# Nanobody variants against Immunity protein 53

The target was Immunity protein 53 from Bacillota, possibly a single domain of it.

Target sequence: MSLVKWLAGWYKKNCNDNCEHCYGVKITTVDNPGWSIKIDLTGTGFEQKTFETVYLDRSDNNWIRCLVNDNIFKGFGGPENLEEILEIFKEWVTDLSKKEEFKSPCSKYEF

Starting nanobody, numbered sequentially like the target: EVQLVESGGGLVQTGGSLRLSCTASGSLIKEYRLGWYRQVPGTQYELVAGINIPGNTVYEDSVKGRFTISRDNAKNTLYLQMNSLKPEDTGMYYCAGRKLLSKPDSWGQGTQVTVSS

The two are predicted to dock like this:
Amino acid sequence: MSLVKWLAGWYKKNCNDNCEHCYGVKITTVDNPGWSIKIDLTGTGFEQKTFETVYLDRSDNNWIRCLVNDNIFKGFGGPENLEEILEIFKEWVTDLSKKEEFKSPCSKYEF
Amino acid sequence: EVQLVESGGGLVQTGGSLRLSCTASGSLIKEYRLGWYRQVPGTQYELVAGINIPGNTVYEDSVKGRFTISRDNAKNTLYLQMNSLKPEDTGMYYCAGRKLLSKPDSWGQGTQVTVSS
Repeated sequence: MSLVKWLAGWYKKNCNDNCEHCYGVKITTVDNPGWSIKIDLTGTGFEQKTFETVYLDRSDNNWIRCLVNDNIFKGFGGPENLEEILEIFKEWVTDLSKKEEFKSPCSKYEF
Repeated sequence: EVQLVESGGGLVQTGGSLRLSCTASGSLIKEYRLGWYRQVPGTQYELVAGINIPGNTVYEDSVKGRFTISRDNAKNTLYLQMNSLKPEDTGMYYCAGRKLLSKPDSWGQGTQVTVSS
């Protein structure tokens, strides 16, 4: 439902005992102002999943850069972009066969 | 708001190939969840292939292994490579995109694909 509740559930499902030094989930602020989100993927099954680097530059307060390397999802953005970074992560780890993003409206089909 | 224009449709023989293009203007496709849809007149639209912002893809079962969705963010263009075409692939093909999941898709005008036996 909410992204915060979703993230907590994802962590609970994917956290395991095999990662003594797992980074887990870190959400911090950065100086220029904005957000840094790092999510450790070790032991989750997403280590080898392809992530297409996301770079969206809209304004000083509204920008996103997301990538995966070293088994860590790294999301950075402006002050306005915390929720959007988490949404990108959710979309990446979610099975697309169950997704809402490709629902077909009938707006061009008129009788 | 984004405007989408499809091209590349046409008449092709069974077993042939086509590459559809969807060129965007007014906004950047890298901000959008993008899909190809098809319709035979009088029927519902069906999703053919989709690609989300981090690059996950989905395909309708009947086209898996034959069709490939891709995008070129530098050219602001979405593609559908269609190989091993069959008569049942005949229809009007549309590209559509959604920037926010809570908002309706923006749709192109469509391009006709006709596969003859």

All structures and effects on binding described here came from computation, not from experiment.

## Gly55Arg

Gly55, in the binder's CDR2, only grazed the target's Glu52. With arginine there, the complex was predicted to form about as readily, and the starting design remained the template. Arg55 made a salt bridge with Glu52, but the binder's neighbouring Pro54 and Asn56 lost contacts with the target's Glu91, which may have cancelled the benefit.

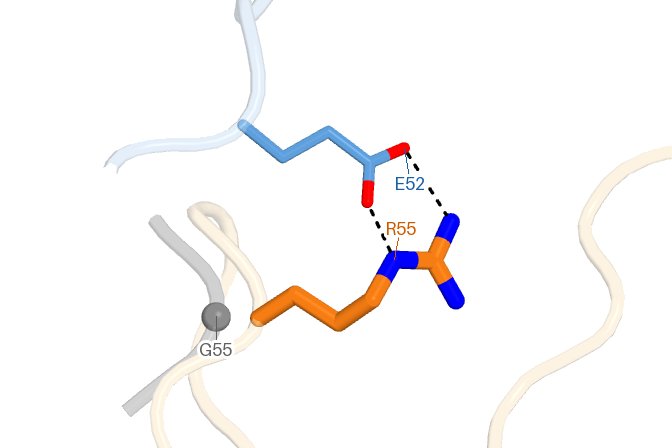
Gly55Arg beside the target's Glu52, with the old residue in gray, the new in orange and the target in blue. In every panel, a dashed line is a polar contact in that particular model; some don't hold up in repeat predictions, and the text doesn't count them.

## Arg33Leu

In CDR1, Arg33 formed a salt bridge with the target's Glu91 and lay against Glu101 and Phe102. The leucine mutant was predicted to bind more strongly and became the template. Leu33 touched all three residues, and the pose shifted: the binder's Arg98 paired with the target's Glu101, and its Leu100 reached Glu87. A compact hydrophobic side chain may have suited the neighbourhood of Phe102 and allowed a better overall fit.

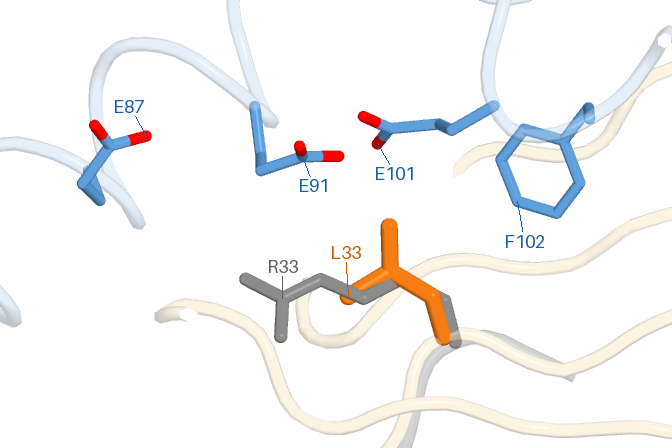
Arg33Leu with the target's Glu87, Glu91, Glu101 and Phe102.

## Arg98His

Arg98, in CDR3, now held that salt bridge to the target's Glu101. With histidine, predicted affinity fell sharply, and the template was kept. No reliable binding arrangement emerged. Histidine is shorter and mostly uncharged, so it probably lacked the reach or charge of arginine.

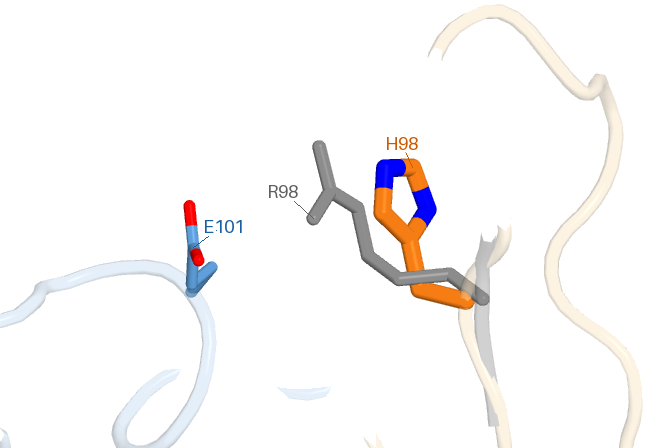
Arg98His laid onto the template's pose, near the target's Glu101.

## Asn56Ser

Asn56, in CDR2, hydrogen-bonded to the backbone of the target's Glu91 and Trp92 and rested against Trp92 and Leu96. Serine made the binder worse in the prediction and was not kept. Ser56 lost both hydrogen bonds and merely brushed the target's Lys49, Thr50, Trp92 and Leu96. Its hydroxyl was probably too short to stand in for the amide.

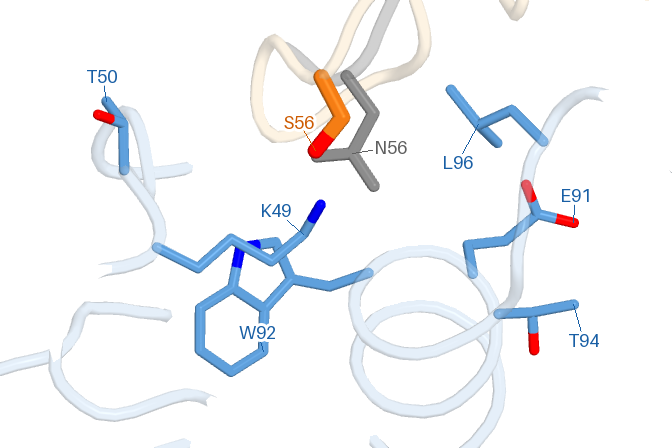
Asn56Ser near the target's Lys49, Glu91, Trp92 and Leu96.

## Gly55Leu

The binder's Gly55 still had only slight contact with the target's Glu52. With leucine, the complex was expected to form far less readily, so the template stood. The model could not place this mutant with confidence. Since arginine had been tolerated earlier, size alone was an unlikely cause; a branched, nonpolar group may have been ill suited to sit beside a carboxylate.

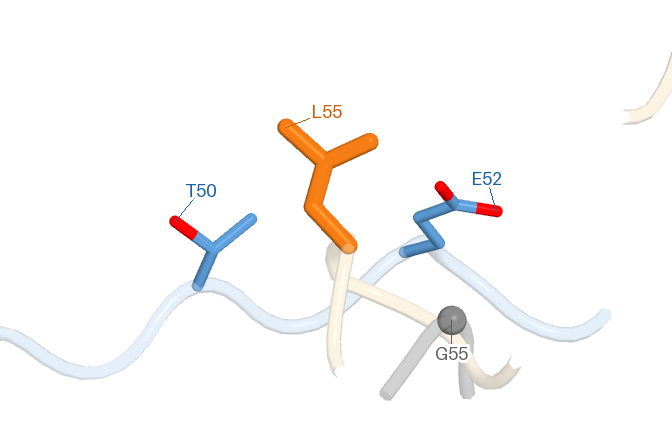
Gly55Leu laid onto the template's pose, near the target's Thr50 and Glu52.

## Lys30Arg

Lys30, in CDR1, hydrogen-bonded to the backbone of the target's Tyr55 and leaned on Leu56. The arginine mutant was predicted to bind about as strongly, leaving the template unchanged. Arg30 kept the Leu56 contact without the hydrogen bond, and the binder's Arg98 lost its salt bridge to the target's Glu101. Apparently either long, basic side chain served, and neither lost interaction was essential.

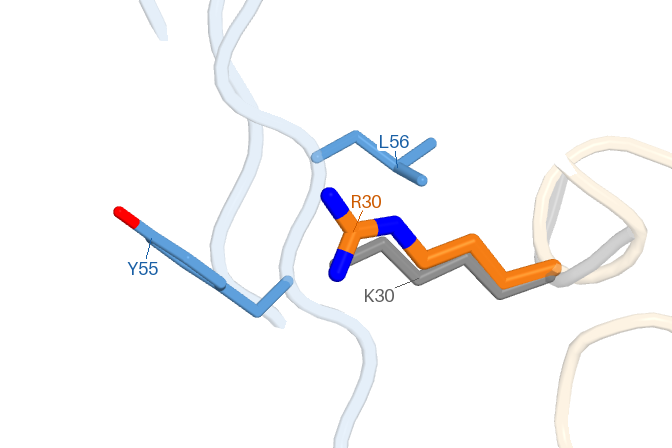
Lys30Arg with the target's Tyr55 and Leu56.

## Gly55Glu and Leu101Pro

The binder's Gly55 sat at the edge of the target's Glu52, while Leu101, in CDR3, lay along the helical Glu83, Glu84 and Glu87. With both replacements, predicted affinity dropped steeply, and neither was kept. No dependable complex was found. Glu55 could have repelled Glu52, and proline could have distorted CDR3 while shrinking its contact surface, but their effects could not be separated.

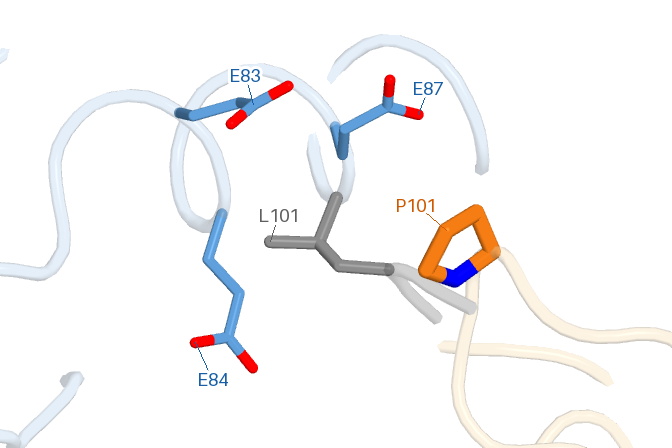
Leu101Pro laid onto the template's pose, near the target's Glu83, Glu84 and Glu87.

## Val58Asp

Val58, in CDR2, nestled against the target's Leu96 and Ser97. Aspartate made modelled binding much worse and was discarded. The mutant had no well-defined position on the target. A carboxylate pressed against leucine gives up water without gaining a partner, a likely source of the penalty.

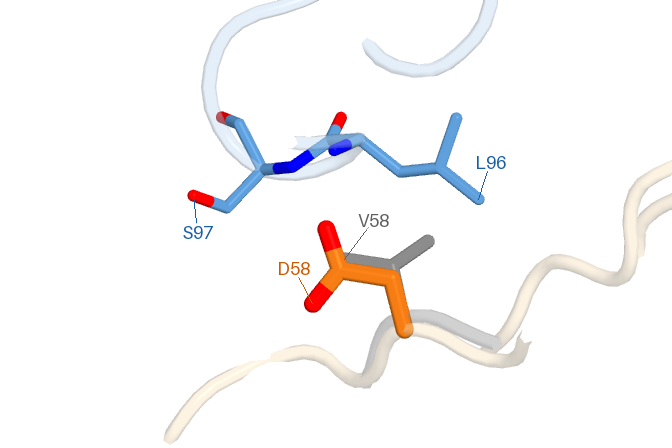
Val58Asp laid onto the template's pose, near the target's Leu96 and Ser97.

## Leu100Tyr

Leu100, in CDR3, sat on the target helix bearing Glu87, Ile88 and Glu91. With tyrosine, the complex was predicted to form much less readily, and leucine stayed. The docking became uncertain, perhaps because a long, rigid ring could not fit where leucine had met Ile88 and the glutamates' carbon chains.

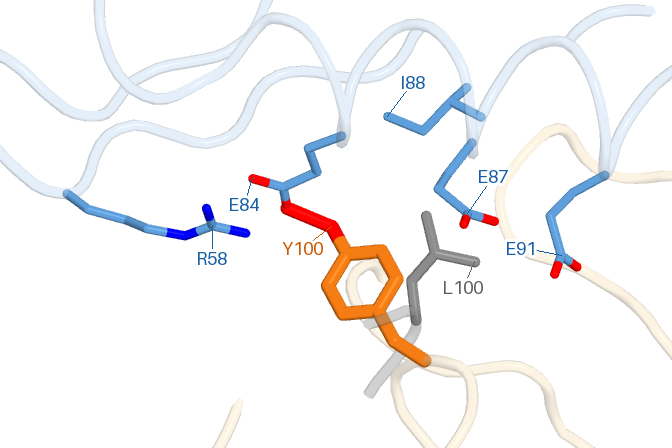
Leu100Tyr with the target's Glu87, Ile88 and Glu91.

## Lys30Arg and Asp105Ser

The binder's Lys30 contacted the target's Tyr55 backbone and Leu56, whereas Asp105, in CDR3, scarcely reached the target's Cys106. The double mutant was predicted to bind more strongly and became the template. Arg30 kept both of lysine's contacts. Ser105 settled against the target's terminal Phe111 and hydrogen-bonded to its backbone.

Because Lys30Arg alone had made little difference, the serine was the likelier contributor, although it was never tested separately. Removing a negative charge may have eased the approach to the target's acidic C-terminus.

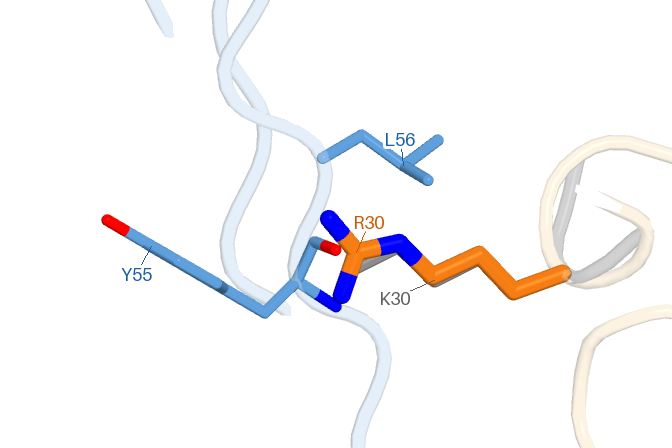
Lys30Arg, one of the paired replacements, with the target's Tyr55 and Leu56.

## Asn56Gln

The binder's Asn56 still bridged the backbone of the target's Glu91 and Trp92. With glutamine, computed affinity fell a long way, and the template was retained. Gln56 kept the hydrogen bond to Trp92 and touched Lys49, but lost the bond to Glu91, as did the binder's Asn52. One extra methylene seemed enough to misplace the amide.

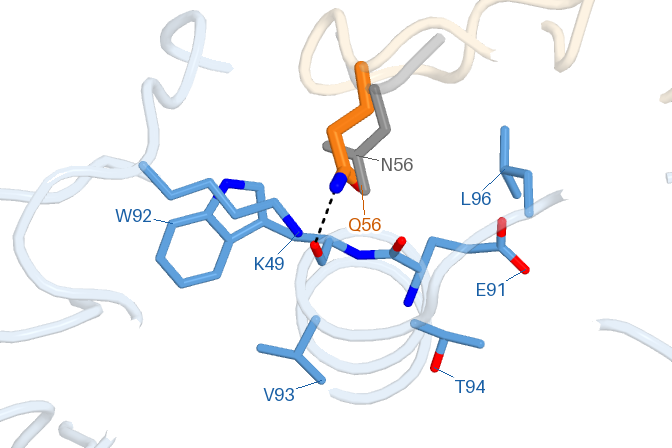
Asn56Gln near the target's Lys49, Glu91, Trp92 and Leu96.

## Asn56Ser and Ala96Met

Here the binder's Asn56, bonded to the target's Glu91 and Trp92, was replaced together with Ala96, a CDR3 residue touching the target's Phe111. The pair made predicted binding far worse and was dropped. Ser56 again lacked both hydrogen bonds, and Met96 met the target's Phe102 instead of Phe111. Serine alone had hurt an earlier template; methionine may have added crowding, but its share was not isolated.

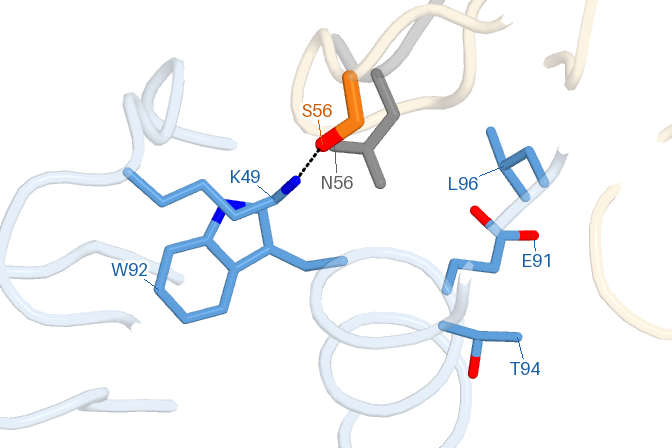
Asn56Ser, one of the paired replacements, near the target's Lys49, Glu91, Trp92 and Leu96.

## Leu28Thr

Leu28, in CDR1, had no consistent contact with the target. With threonine, the complex was predicted to form more readily, and this mutant became the template. Thr28 only skimmed the target's Leu56, too little to explain the gain. The binder's Arg30 moved its hydrogen bond from the target's Tyr55 to the Thr53 backbone, so the effect may have come through repositioning of the loop.

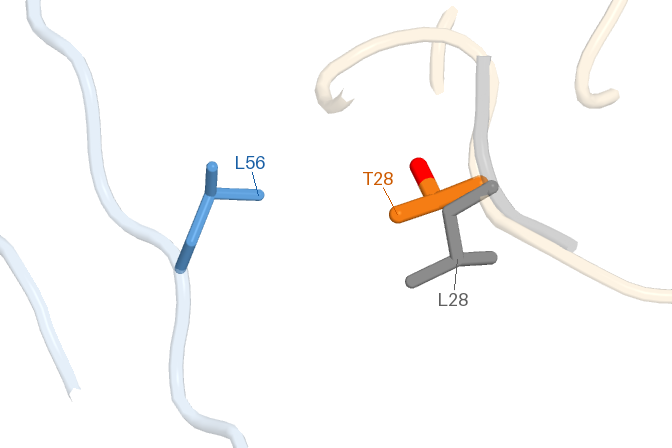
Leu28Thr beside the target's Leu56.

## Asn56Leu

The binder's Asn56 retained its two hydrogen bonds to the target's Glu91 and Trp92. The leucine mutant was expected to bind far less strongly and was set aside. Leu56 lay against the target's Lys49 and Trp92 but made neither bond. Leucine resembles asparagine in shape, suggesting that filling the space could not substitute for the polar amide.

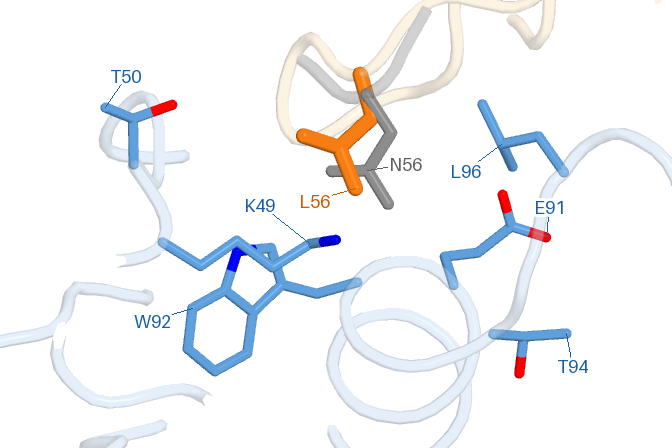
Asn56Leu near the target's Lys49, Glu91, Trp92 and Leu96.

## Val58Glu

The binder's Val58 now touched the target's Phe102 as well as Leu96 and Ser97. With glutamate, predicted affinity declined sharply, so valine stayed. No trustworthy arrangement was obtained. As with aspartate, the likely problem was a negative charge on a largely hydrophobic patch, and extra length offered no rescue.

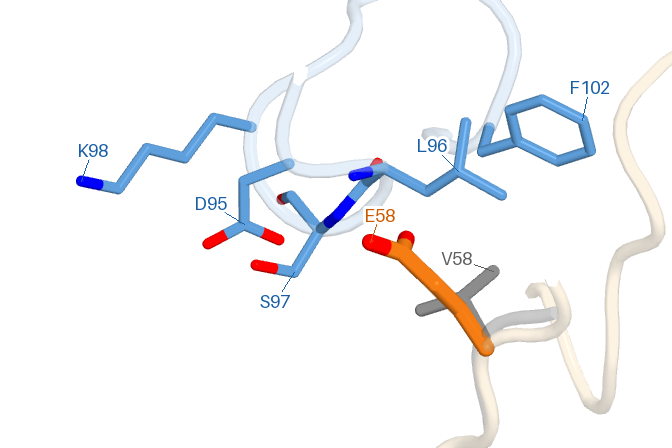
Val58Glu laid onto the template's pose, near the target's Leu96, Ser97 and Phe102.

## Thr57Ile

Thr57, in CDR2, made only glancing contact with the target's Leu96. Isoleucine made the binder better in the prediction and was carried into the template. Ile57 touched Leu96 just as lightly, so its own contacts did not explain the result. Elsewhere, the binder's framework residues Tyr37 and Leu47 gained hydrogen bonds to the backbone of the target's Phe102 and Lys103, respectively, hinting at an indirect effect.

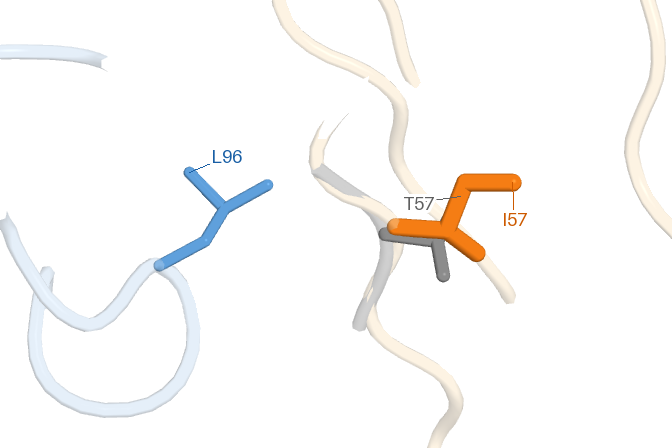
Thr57Ile beside the target's Leu96.

## Arg98His

In this template, the binder's Arg98 lay against the target's Phe111 and hydrogen-bonded to its backbone, despite the like charge of the target's Lys99 nearby. With histidine, the complex was predicted to form far less readily, and arginine was kept. The model again found no convincing placement. Histidine had now failed with different partners nearby, suggesting that arginine's reach or its role in shaping CDR3 mattered more than one particular salt bridge.

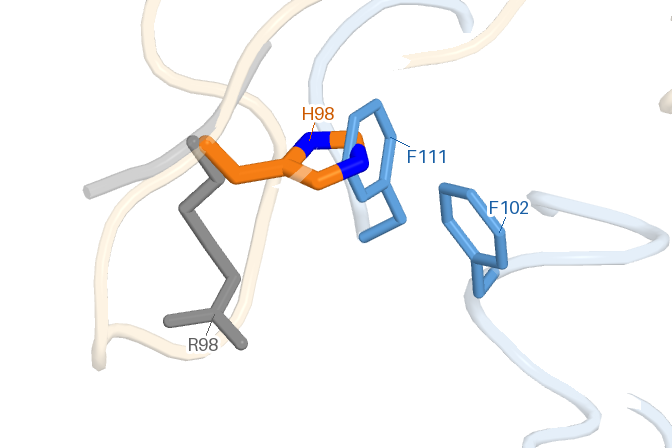
Arg98His laid onto the template's pose, near the target's Phe102 and Phe111.

## Ser105Phe

The binder's Ser105 by now hydrogen-bonded to the backbone of the target's Tyr109 and touched Phe111. The phenylalanine mutant was predicted to bind less strongly and was not adopted. Phe105 instead contacted the target's Phe102 through Pro105, while the binder's Tyr37 lost its contacts with Pro105 and Phe111. The ring probably displaced existing packing, besides sacrificing the hydrogen bond.

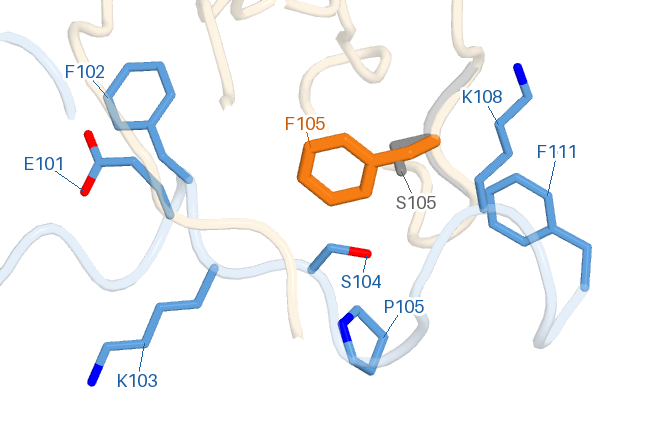
Ser105Phe with the target's Phe102, Lys103, Ser104, Pro105 and Phe111.

## Asn56Thr

The binder's Asn56 remained bonded to the backbone of the target's Glu91 and Trp92. With threonine, modelled affinity fell steeply, and the template stood. Thr56 touched the target's Lys49 and Leu96 but formed neither bond, and the binder's Arg30 lost its links to the target's Glu52 and Thr53. Like serine, threonine apparently could not reproduce the amide's geometry.

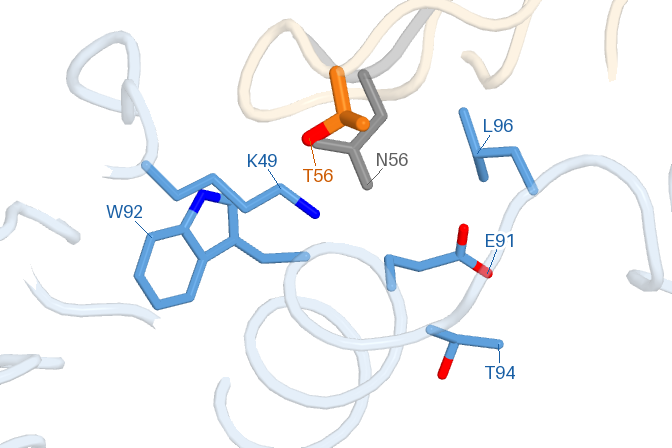
Asn56Thr near the target's Lys49, Glu91, Trp92 and Leu96.

## The resulting design

The best design carried Leu28Thr, Lys30Arg, Arg33Leu, Thr57Ile and Asp105Ser. It was predicted to bind far better than the starting nanobody, with a confidently modelled interface.

Final sequence: EVQLVESGGGLVQTGGSLRLSCTASGSTIREYLLGWYRQVPGTQYELVAGINIPGNIVYEDSVKGRFTISRDNAKNTLYLQMNSLKPEDTGMYYCAGRKLLSKPSSWGQGTQVTVSS

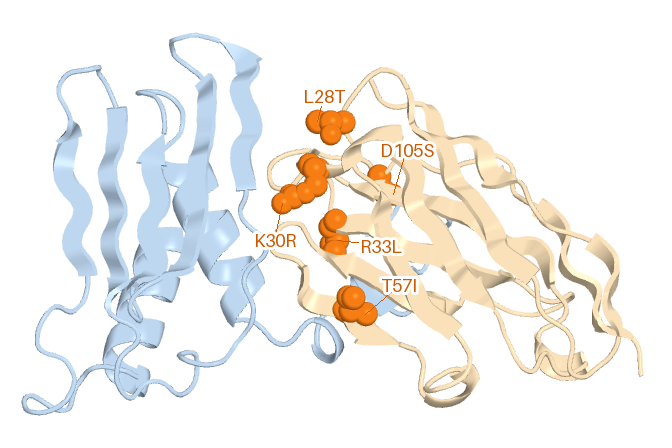
The whole final complex, with the target in pale blue, the binder in pale orange and side chains differing from the start as orange spheres.

## What this target wanted from a binder

The predictions most clearly favored asparagine at binder position 56, bonding to the backbone of the target's Glu91 and Trp92. Shorter, longer and nonpolar substitutes all lost ground. They also favored moderately sized hydrophobic residues in the binder: Leu33 against the target's Phe102 and Phe111, Val58 against Leu96, and Leu100 along the helix around Ile88.

At the target's C-terminal tail, the preferred binder residues were a long Arg98 and a small, neutral Ser105, accompanied by the untested framework aromatics Tyr37, Tyr45 and Trp107. The binder's Arg30 and Arg71 complemented the target's Glu52, although lysine had served about equally at position 30. Its Thr28 and Ile57 were favored despite little direct contact.

The predictions argued against acids at binder position 58, leucine at 55, histidine at 98 and aromatic rings at 100 or 105. Glu55, Pro101 and Met96 remained suspect, having appeared only in unfavorable pairs.